Mutating an antibody Fv against a bacteriocin immunity protein

The target was the bacteriocin immunity protein of Companilactobacillus sp.

Target sequence: MNDNNQEINQLLDLLGQTYSDPQVQRNPSLKNLLQTVAADLEQSKDIELIINKYFKSLSLADSLSQSSTLNKLIVTLKNHSS

Starting Fv, numbered sequentially along each chain: VH: EVKLHQSGAELVNPGASVKISCKAPGYSFNDFATEWVKQRPGHGLEWIGEIAIANGGTNYNEKFKDKATFTADTSSNTAYMQLSSLTSDDSAVYYCAKFRPRYWGQGTTVTVSS VL: DIELTQSPSSMYASLGERVTITCKASQDEDILLNWFQQKPGKSPKTLIYHTDKLYDGVPSRFSGSGSGQDYSLIISSLEFEDMGIYYCLQVDDFPRTFGGGTKLELK

Predicted complex (target, then binder):
């Protein structure tokens, strides 16, 4: 089994859960950002590249939102880097 | 490859309702929204709206808010669109799609008899 | 709503020719634009996402570009299998909106 594929699928699931958050659903720009991140992740299969490209934008959105699921996504991405 | 599977063609009477299903594979994309698109000659493509299957959150194009109703079944990873009070203007091919969309269903042809 | 004006509505082109299809947005800010192909009787196939990003499995002769109001899909060297209708789609704002389509036919 490919452990990288499992980690990618788990992160895609978390991105989907964040997308479904009611507070995120009310924010068209954040919905579009999350779909973009997921599309790039699925295409590249490279979580480090996703972090390099999108972590700053996602962190800014997290600081401006009241979404606990977005915050969980940010924490998950931080922990991957370490 | 990911492939969305839609329910089959419908021939229905004016004034009736129809419910179209869209089933995604049971893996990591089931929480992303299922989008619905109408296609007919002379009117191009129209985005009807979307439903997030995990929590039932919906976003409707205002043009279709009184025509389409989205529901979902998370246990089967299936989204539904019900079209109500059918008229000849509702005769079209309806697609479900996911992921910006990258993945499309095969389409469901709805024909409303005159 | 963001309106997309696609041109040309139809065209004929020869094998090996460079083809450019354009999509003009009603807003003067950068938007997120996808391009997809639909062949007769088939489901759409998305080629380009986020203006200029090519999905794996899409031939490298396809490319996208644009900013502001002006976006393009380019086929560098037309192939027989490229016949079909091409659409732009903005995914920047709700409601999602489509261009009117460009029918591409081989001479």
């Amino acid at each position: 089994m490919n452990d990288n594929n499992q980690e990618i699928n788990q992160l895609l699931d978390l991105l989907g859960q964040t997308y479904s958050d009611p507070q995120v659903q009310r924010n068209p720009s954040l919905k579009n950002l999350l779909q973009t991140v997921a599309a790039d992740l699925e295409q590249s299969k490279d979580i480090e590249l996703i972090i390099n490209k999108y972590f700053k934008s996602l962190s800014l959105a997290d600081s401006l939102s009241q979404s606990s699921t977005l915050n969980k996504l940010i924490v998950t991405l931080k922990n991957h880097s370490s | 490859e990911v492939k969305l599977h839609q329910s089959g063609a419908e021939l229905v009477n004016p004034g009736a309702s129809v419910k179209i299903s869209c089933k995604a594979p049971g893996y990591s994309f089931n929480d992303f929204a299922t989008e619905w698109v109408k296609q007919r000659p002379g009117h191009g493509l129209e985005w009807i709206g979307e439903i997030a299957i995990a929590n039932g959150g919906t976003n409707y194009n205002e043009k279709f808010k009184d025509k389409a109703t989205f529901t979902a079944d998370t246990s089967s990873n299936t989204a539904y669109m019900q079209l109500s009070s059918l008229t000849s203007d509702d005769s079209a091919v309806y697609y479900c799609a996911k992921f910006r969309p990258r993945y499309w269903g095969q389409g469901t042809t709805v024909t409303v008899s005159s | 709503d963001i309106e997309l004006t696609q041109s040309p509505s139809s065209m004929y082109a020869s094998l090996g020719e460079r083809v450019t299809i354009t999509c003009k947005a009603s807003q003067d800010e950068d938007i997120l634009l996808n391009w997809f192909q639909q062949k007769p009787g088939k489901s759409p196939k998305t080629l380009i996402y986020h203006t200029d990003k090519l999905y794996d499995g899409v031939p490298s002769r396809f490319s996208g570009s644009g900013s502001g109001q002006d976006y393009s899909l380019i086929i560098s060297s037309l192939e027989f299998e490229d016949m079909g209708i091409y659409y732009c789609l903005q995914v920047d704002d709700f409601p999602r909106t489509f261009g009117g389509g460009t029918k591409l036919e081989l001479k």

All structures and binding effects described here were computed, and none was measured.

The first mutant was heavy-chain Y103->E + light-chain F94->A. Y103 had packed against and hydrogen-bonded to target E42, while F94 had rested on target P28 and K31. The mutant was predicted to bind less readily than the starting design, which remained the incumbent. No reliable pose emerged, but glutamate may have repelled E42, and alanine offered little packing surface.

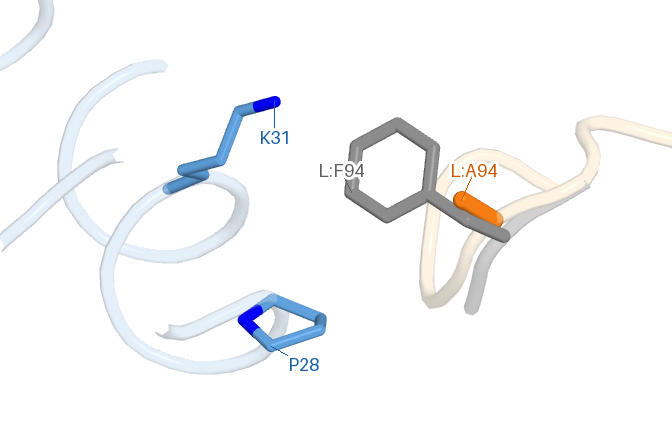
Light-chain F94->A overlaid on the incumbent's pose, with the old side chain gray, the new one orange, and target P28 and K31 blue. The close-ups each come from a single predicted structure, whose polar contacts are dashed; the discussion ignores those that don't recur across predictions.

Heavy-chain Y103->W + light-chain Y49->G changed the same partner of target E42 and a framework tyrosine lying against target A39 and D40. Versus the incumbent, this was computed to be the weaker binder. Its placement was uncertain, although the loss of one tyrosine's hydroxyl and the other's entire side chain offered a plausible cause.

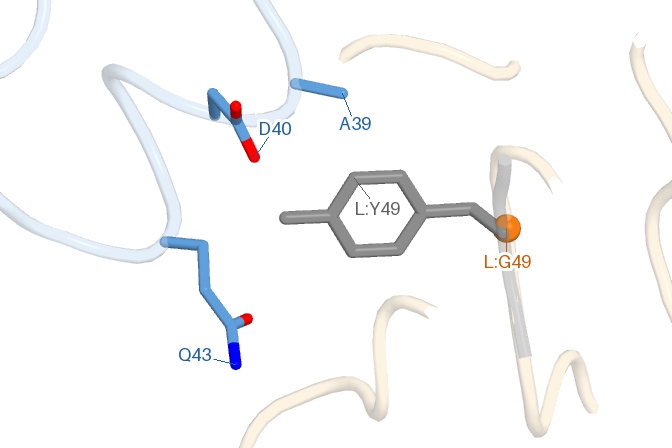
Light-chain Y49->G overlaid on the incumbent's pose, near target A39, D40 and Q43.

Heavy-chain Y103->H + light-chain D56->L replaced residues that had hydrogen-bonded to target E42 and Q43, respectively. The prediction was a worse binder. The new contacts were unresolved, but histidine may have fallen short of E42, and a leucine side chain cannot form hydrogen bonds.

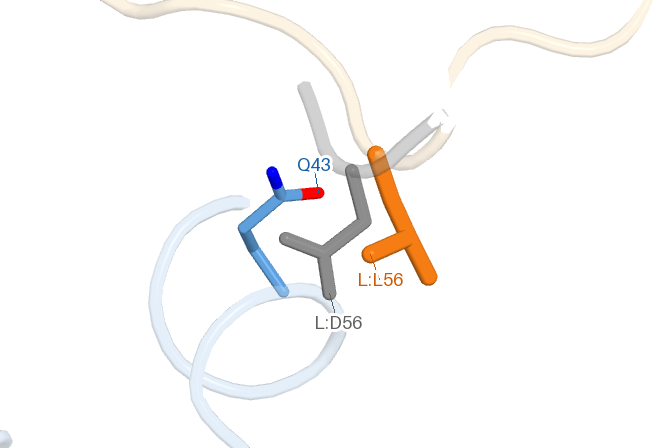
Light-chain D56->L beside target Q43.

Next came heavy-chain F32->Y + light-chain Y49->V + light-chain F94->W. F32 had nestled among target L15, G16, Y19 and A38, while Y49 had covered target A39 and D40, and F94 target P28 and K31. So altered, the Fv was expected to bind less readily. Without a dependable pose, the loss could not be assigned to any one aromatic site.

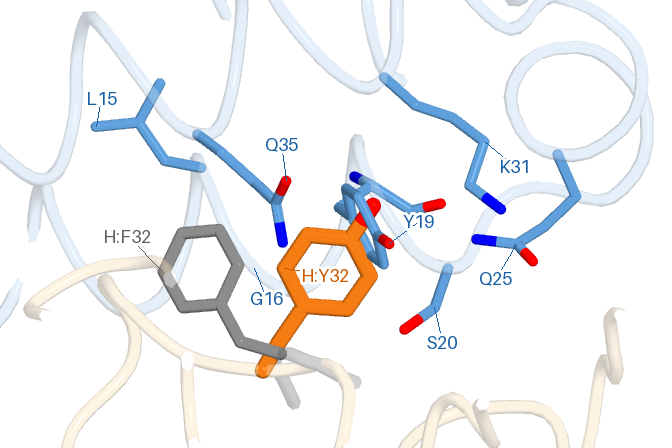
Heavy-chain F32->Y overlaid on the incumbent's pose, near target L15, G16 and Y19.

Heavy-chain A54->E + light-chain Y55->I + light-chain D92->E altered two residues that had grazed target S20 and Q43, respectively, and a third whose backbone had bonded to target N32. Against the incumbent, the mutant was modelled as weaker. It could not be placed reliably, and the original contacts did not explain the result.

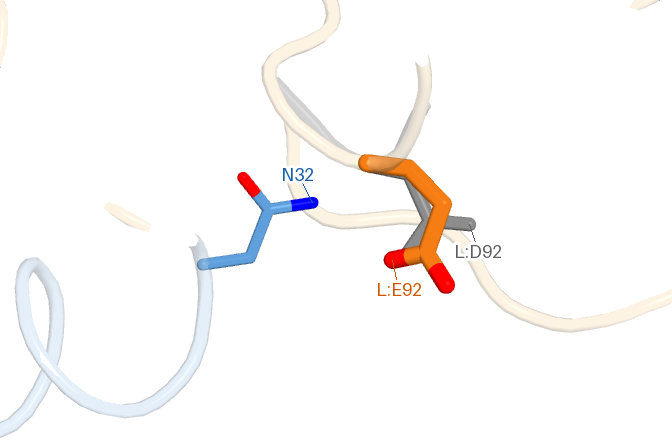
Light-chain D92->E overlaid on the incumbent's pose, near target N32.

Heavy-chain D31->S + heavy-chain A54->K + light-chain Y55->R revisited those two peripheral positions along with D31, which had touched target G16 and made a backbone hydrogen bond to target S20. The computed outcome was a worse binder. Neither a trustworthy pose nor a clear cause emerged.

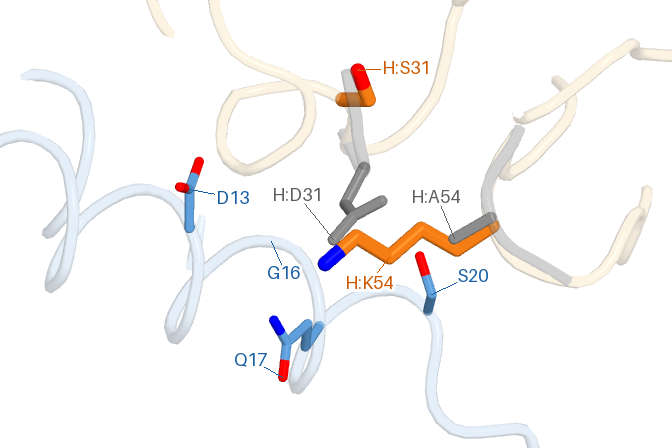
Heavy-chain D31->S + A54->K overlaid on the incumbent's pose, near target D13, G16, Q17 and S20.

Heavy-chain F32->R + A54->V + R100->V changed the ring beside target L15 and Y19, the alanine near target S20, and an arginine that had lain along target Q35 and T36, bonding to T36 and the backbone of target N32. This Fv was predicted to bind less readily. Its geometry was uncertain, but placing a charge in the largely nonpolar site of F32 may have been costly.

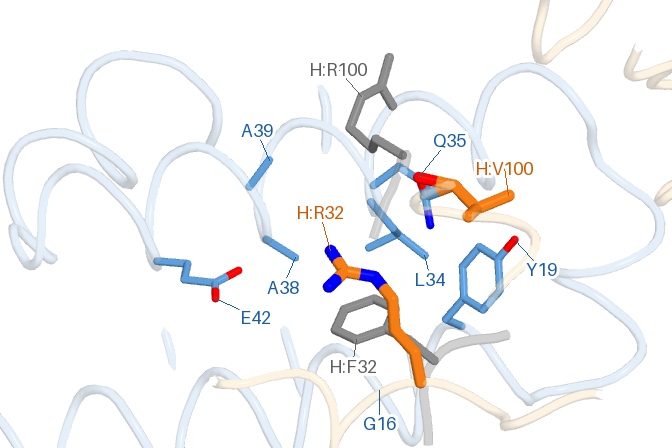
Heavy-chain F32->R + R100->V with target G16, Y19, Q35 and A38.

Heavy-chain F32->Y + heavy-chain A52->V + light-chain Y55->S altered that ring again, an alanine against target S20, and the tyrosine skimming target Q43. Relative to the incumbent, still the starting design, weaker binding was expected. No settled pose was available to explain why.

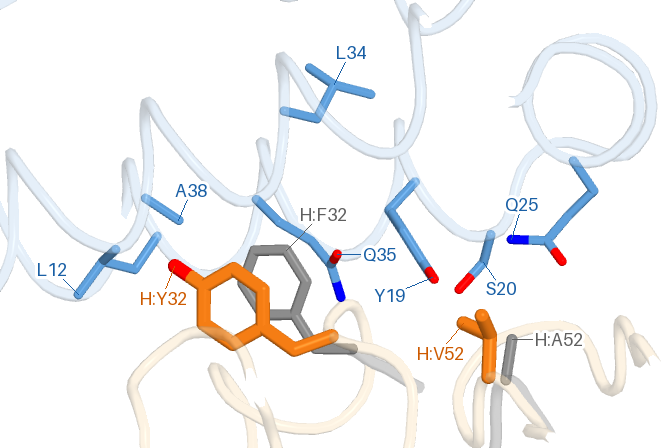
Heavy-chain F32->Y + A52->V overlaid on the incumbent's pose, near target Y19, S20, Q25 and A38.

In heavy-chain D31->Y + A52->I + R100->G, the aspartate had contacted target G16 and S20, the alanine target S20, and the arginine target N32, Q35 and T36. The prediction was a better binder, which became the incumbent. Y31 lay against target G16 and Q17, and I52 reached target Y19, S20 and Q25, whereas G100 only brushed Q35. The added packing plausibly outweighed the lost polar contacts, including a salt bridge from heavy-chain R102 to target E42, although no mutation could be credited alone.

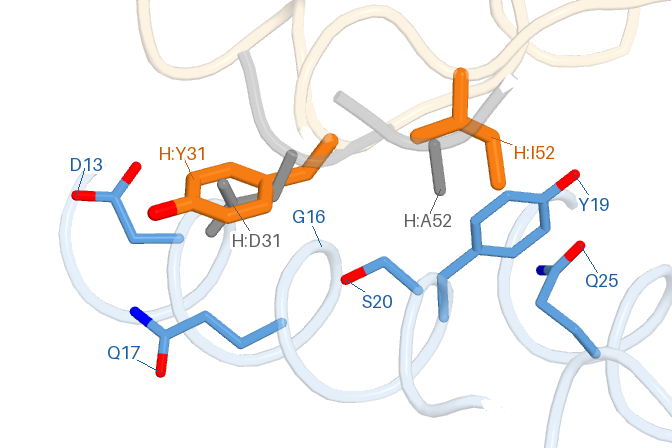
Heavy-chain D31->Y + A52->I with target G16, Q17, Y19, S20 and Q25.

Heavy-chain F99->L + light-chain Y55->K followed. In the new incumbent, F99 had rested on target A38 and A39, and Y55 on target Q43. The Fv was now computed to bind more readily, and both mutations were kept. L99 retained both alanine contacts, while K55 scarcely met Q43. Heavy-chain R102 gained a salt bridge to target D40, and light-chain F94 regained target P28 and K31, suggesting that the benefit lay in a better overall fit.

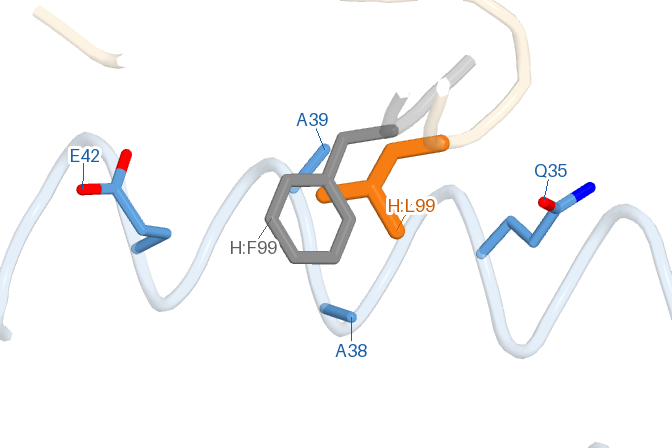
Heavy-chain F99->L with target Q35, A38, A39 and E42.

Heavy-chain A33->V + R102->W replaced an alanine against target Y19 and the arginine that had touched target A39 and paired with target D40. Versus the incumbent, the mutant was predicted to be weaker and was dropped. V33 still met Y19, but W102 found no stable partner. The pose shifted, gaining hydrogen bonds elsewhere but losing packing at target L15 and E42, perhaps because the bulkier residues fitted poorly.

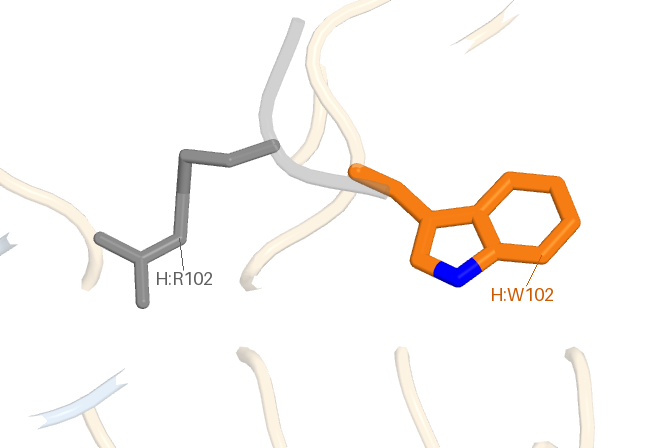
Heavy-chain R102->W with the incumbent overlaid on the new pose and no target residue near enough to draw.

In heavy-chain S28->H + heavy-chain R102->L + light-chain V91->Q, the serine had hydrogen-bonded to target D13, the arginine had engaged target A39 and D40, and the valine had touched target N32. The modelled result was a better binder, and all three mutations were carried forward. H28 lay against target L12 and D13, and L102 against target A39 and Q43, while Q91 made only glancing contacts. Heavy-chain Y103 and light-chain Y49 gained packing with target E42 and Q43, respectively. A closer fit along this helix apparently helped offset the lost salt bridge.

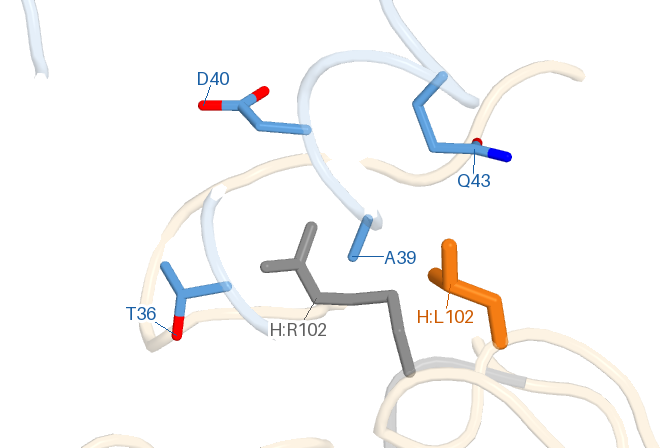
Heavy-chain R102->L with target T36, A39, D40 and Q43.

Heavy-chain G57->I + light-chain K53->S changed a glycine with no persistent contact and a lysine that had touched target D40 while lying near the target's own K53. The Fv was expected to bind more readily and became the incumbent. I57 reached target P22 and Q25, and S53 had no lasting contact. The new packing, relief of repulsion between the lysines, or both could have been responsible.

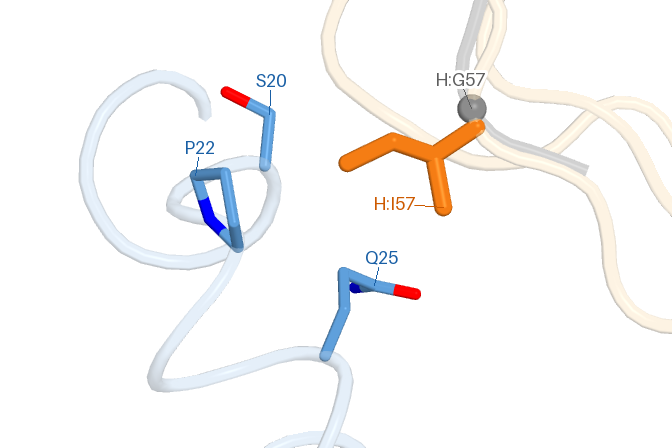
Heavy-chain G57->I with target S20, P22 and Q25.

Heavy-chain Y27->W + A33->L enlarged residues that had only grazed target D13 and Y19, respectively. Against the incumbent, this was computed to be the weaker binder and was discarded. W27 remained marginal and L33 pressed against Y19, but light-chain F94 lost target P28 and light-chain R96 lost its bond to target N32. As with valine earlier, extra bulk at heavy-chain position 33 may have disturbed the seating of the Fv.

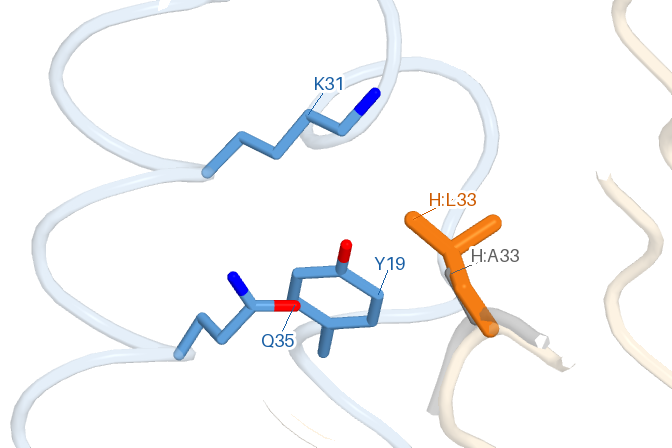
Heavy-chain A33->L with target Y19, K31 and Q35.

Heavy-chain F32->P + heavy-chain Y103->T + light-chain R96->F replaced the ring among target L15, G16, Y19 and A38, the tyrosine now bonded to target E42 and Q43, and the arginine bonded to target N32. The prediction was a far worse binder, and the incumbent stood. No credible pose was found, plausibly because three separate anchoring points had been removed together.

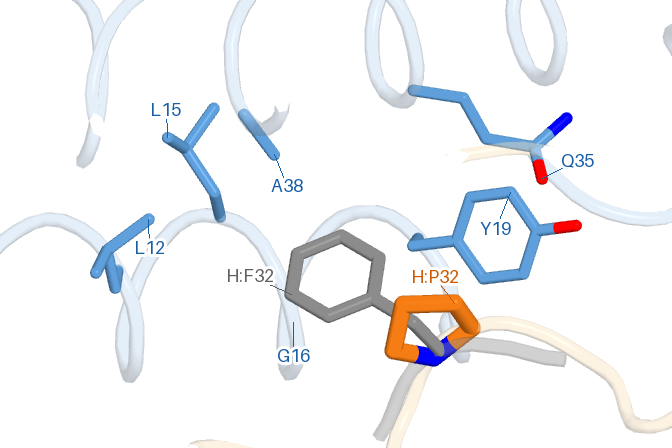
Heavy-chain F32->P with target L15, G16, Y19 and A38.

Light-chain L32->I + F94->R altered a leucine resting on target T36 and the ring over target P28 and K31. The Fv was modelled as binding less readily, and neither mutation was kept. I32 hardly reached T36, R94 brought a positive charge close to K31, and light-chain R96 lost its bond to target N32. Repulsion and reduced packing were both likely contributors.

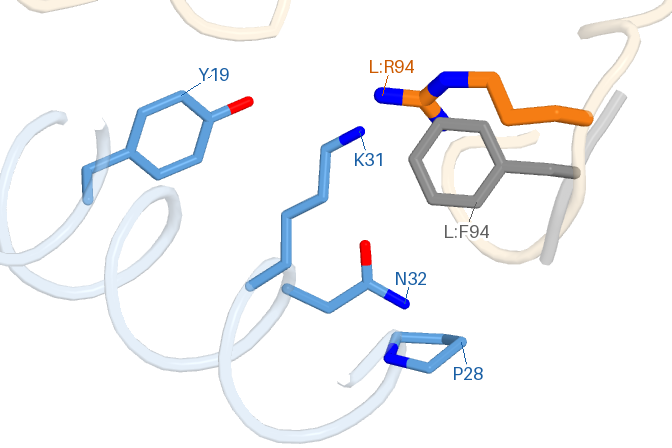
Light-chain F94->R with target Y19, P28, K31 and N32.

Heavy-chain Y27->W + F32->Y changed the tyrosine brushing target D13 and the ring seated among target L15, G16, Y19 and A38. Versus the incumbent, this was predicted to be about as good a binder, so the incumbent stayed. W27 met target N9, and Y32 kept the ring's contacts while bonding to the backbone of target L12 and G16. Light-chain F94 lost target P28, which may have cancelled these gains. Tyrosine thus seemed tolerable at heavy-chain position 32, at least in this background.

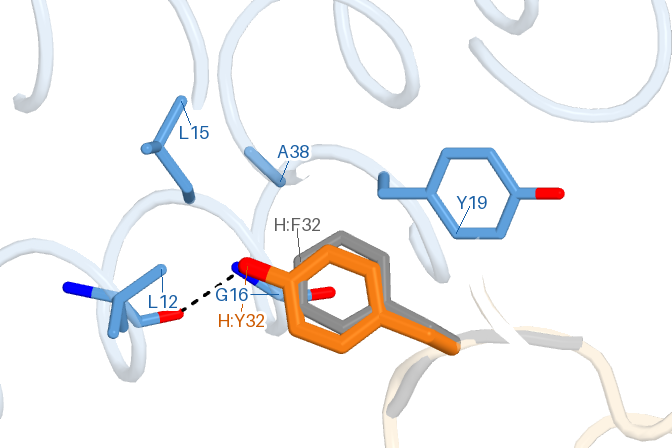
Heavy-chain F32->Y with target L12, L15, G16, Y19 and A38.

The best design overall carried heavy-chain S28->H + D31->Y + A52->I + G57->I + F99->L + R100->G + R102->L and light-chain K53->S + Y55->K + V91->Q. It was predicted to bind far better than the starting Fv, with a confidently modelled interface.

Final Fv: VH: EVKLHQSGAELVNPGASVKISCKAPGYHFNYFATEWVKQRPGHGLEWIGEIIIANGITNYNEKFKDKATFTADTSSNTAYMQLSSLTSDDSAVYYCAKLGPLYWGQGTTVTVSS VL: DIELTQSPSSMYASLGERVTITCKASQDEDILLNWFQQKPGKSPKTLIYHTDSLKDGVPSRFSGSGSGQDYSLIISSLEFEDMGIYYCLQQDDFPRTFGGGTKLELK

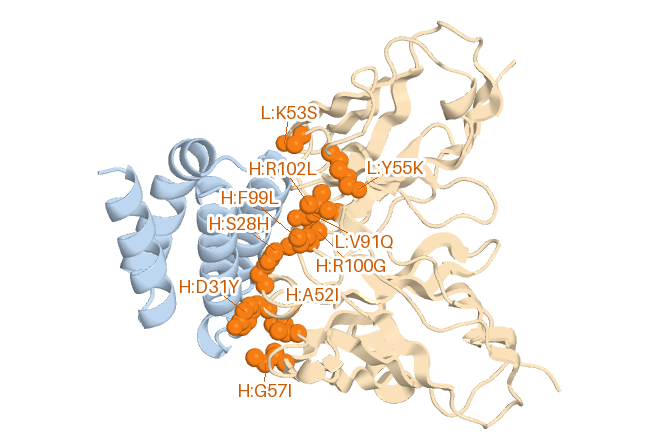
The whole final complex, with the target pale blue, the binder pale orange, and side chains that differ from the start as orange spheres.

Taken together, the predictions favored broad aromatic and aliphatic packing across the target's helices, though mutations always came in groups and individual roles remained inferences. On the heavy chain, this meant an aromatic ring at position 32 among target L15, G16, Y19 and A38, flanked by rings at 28 and 31 against target L12, D13, G16 and Q17. Isoleucines at heavy-chain 52 and 57 covered target Y19, S20, P22 and Q25, while leucines at heavy-chain 99 and 102 met target A39, E42 and Q43. On the light chain, the favored design retained F94 over target P28 and K31, L32 against target T36, and Y49 against target D40 and Q43.

The predictions also favored keeping several polar links: heavy-chain Y103 to target E42 and Q43, heavy-chain E50 to target K31, and light-chain R96 to target N32. The arginines at heavy-chain 100 and 102, by contrast, appeared dispensable. Disfavored combinations included those that enlarged heavy-chain A33, placed tryptophan at heavy-chain 102, replaced heavy-chain Y103, removed the ring from heavy-chain F32 or light-chain Y49 or F94, or set a positive charge beside target K31.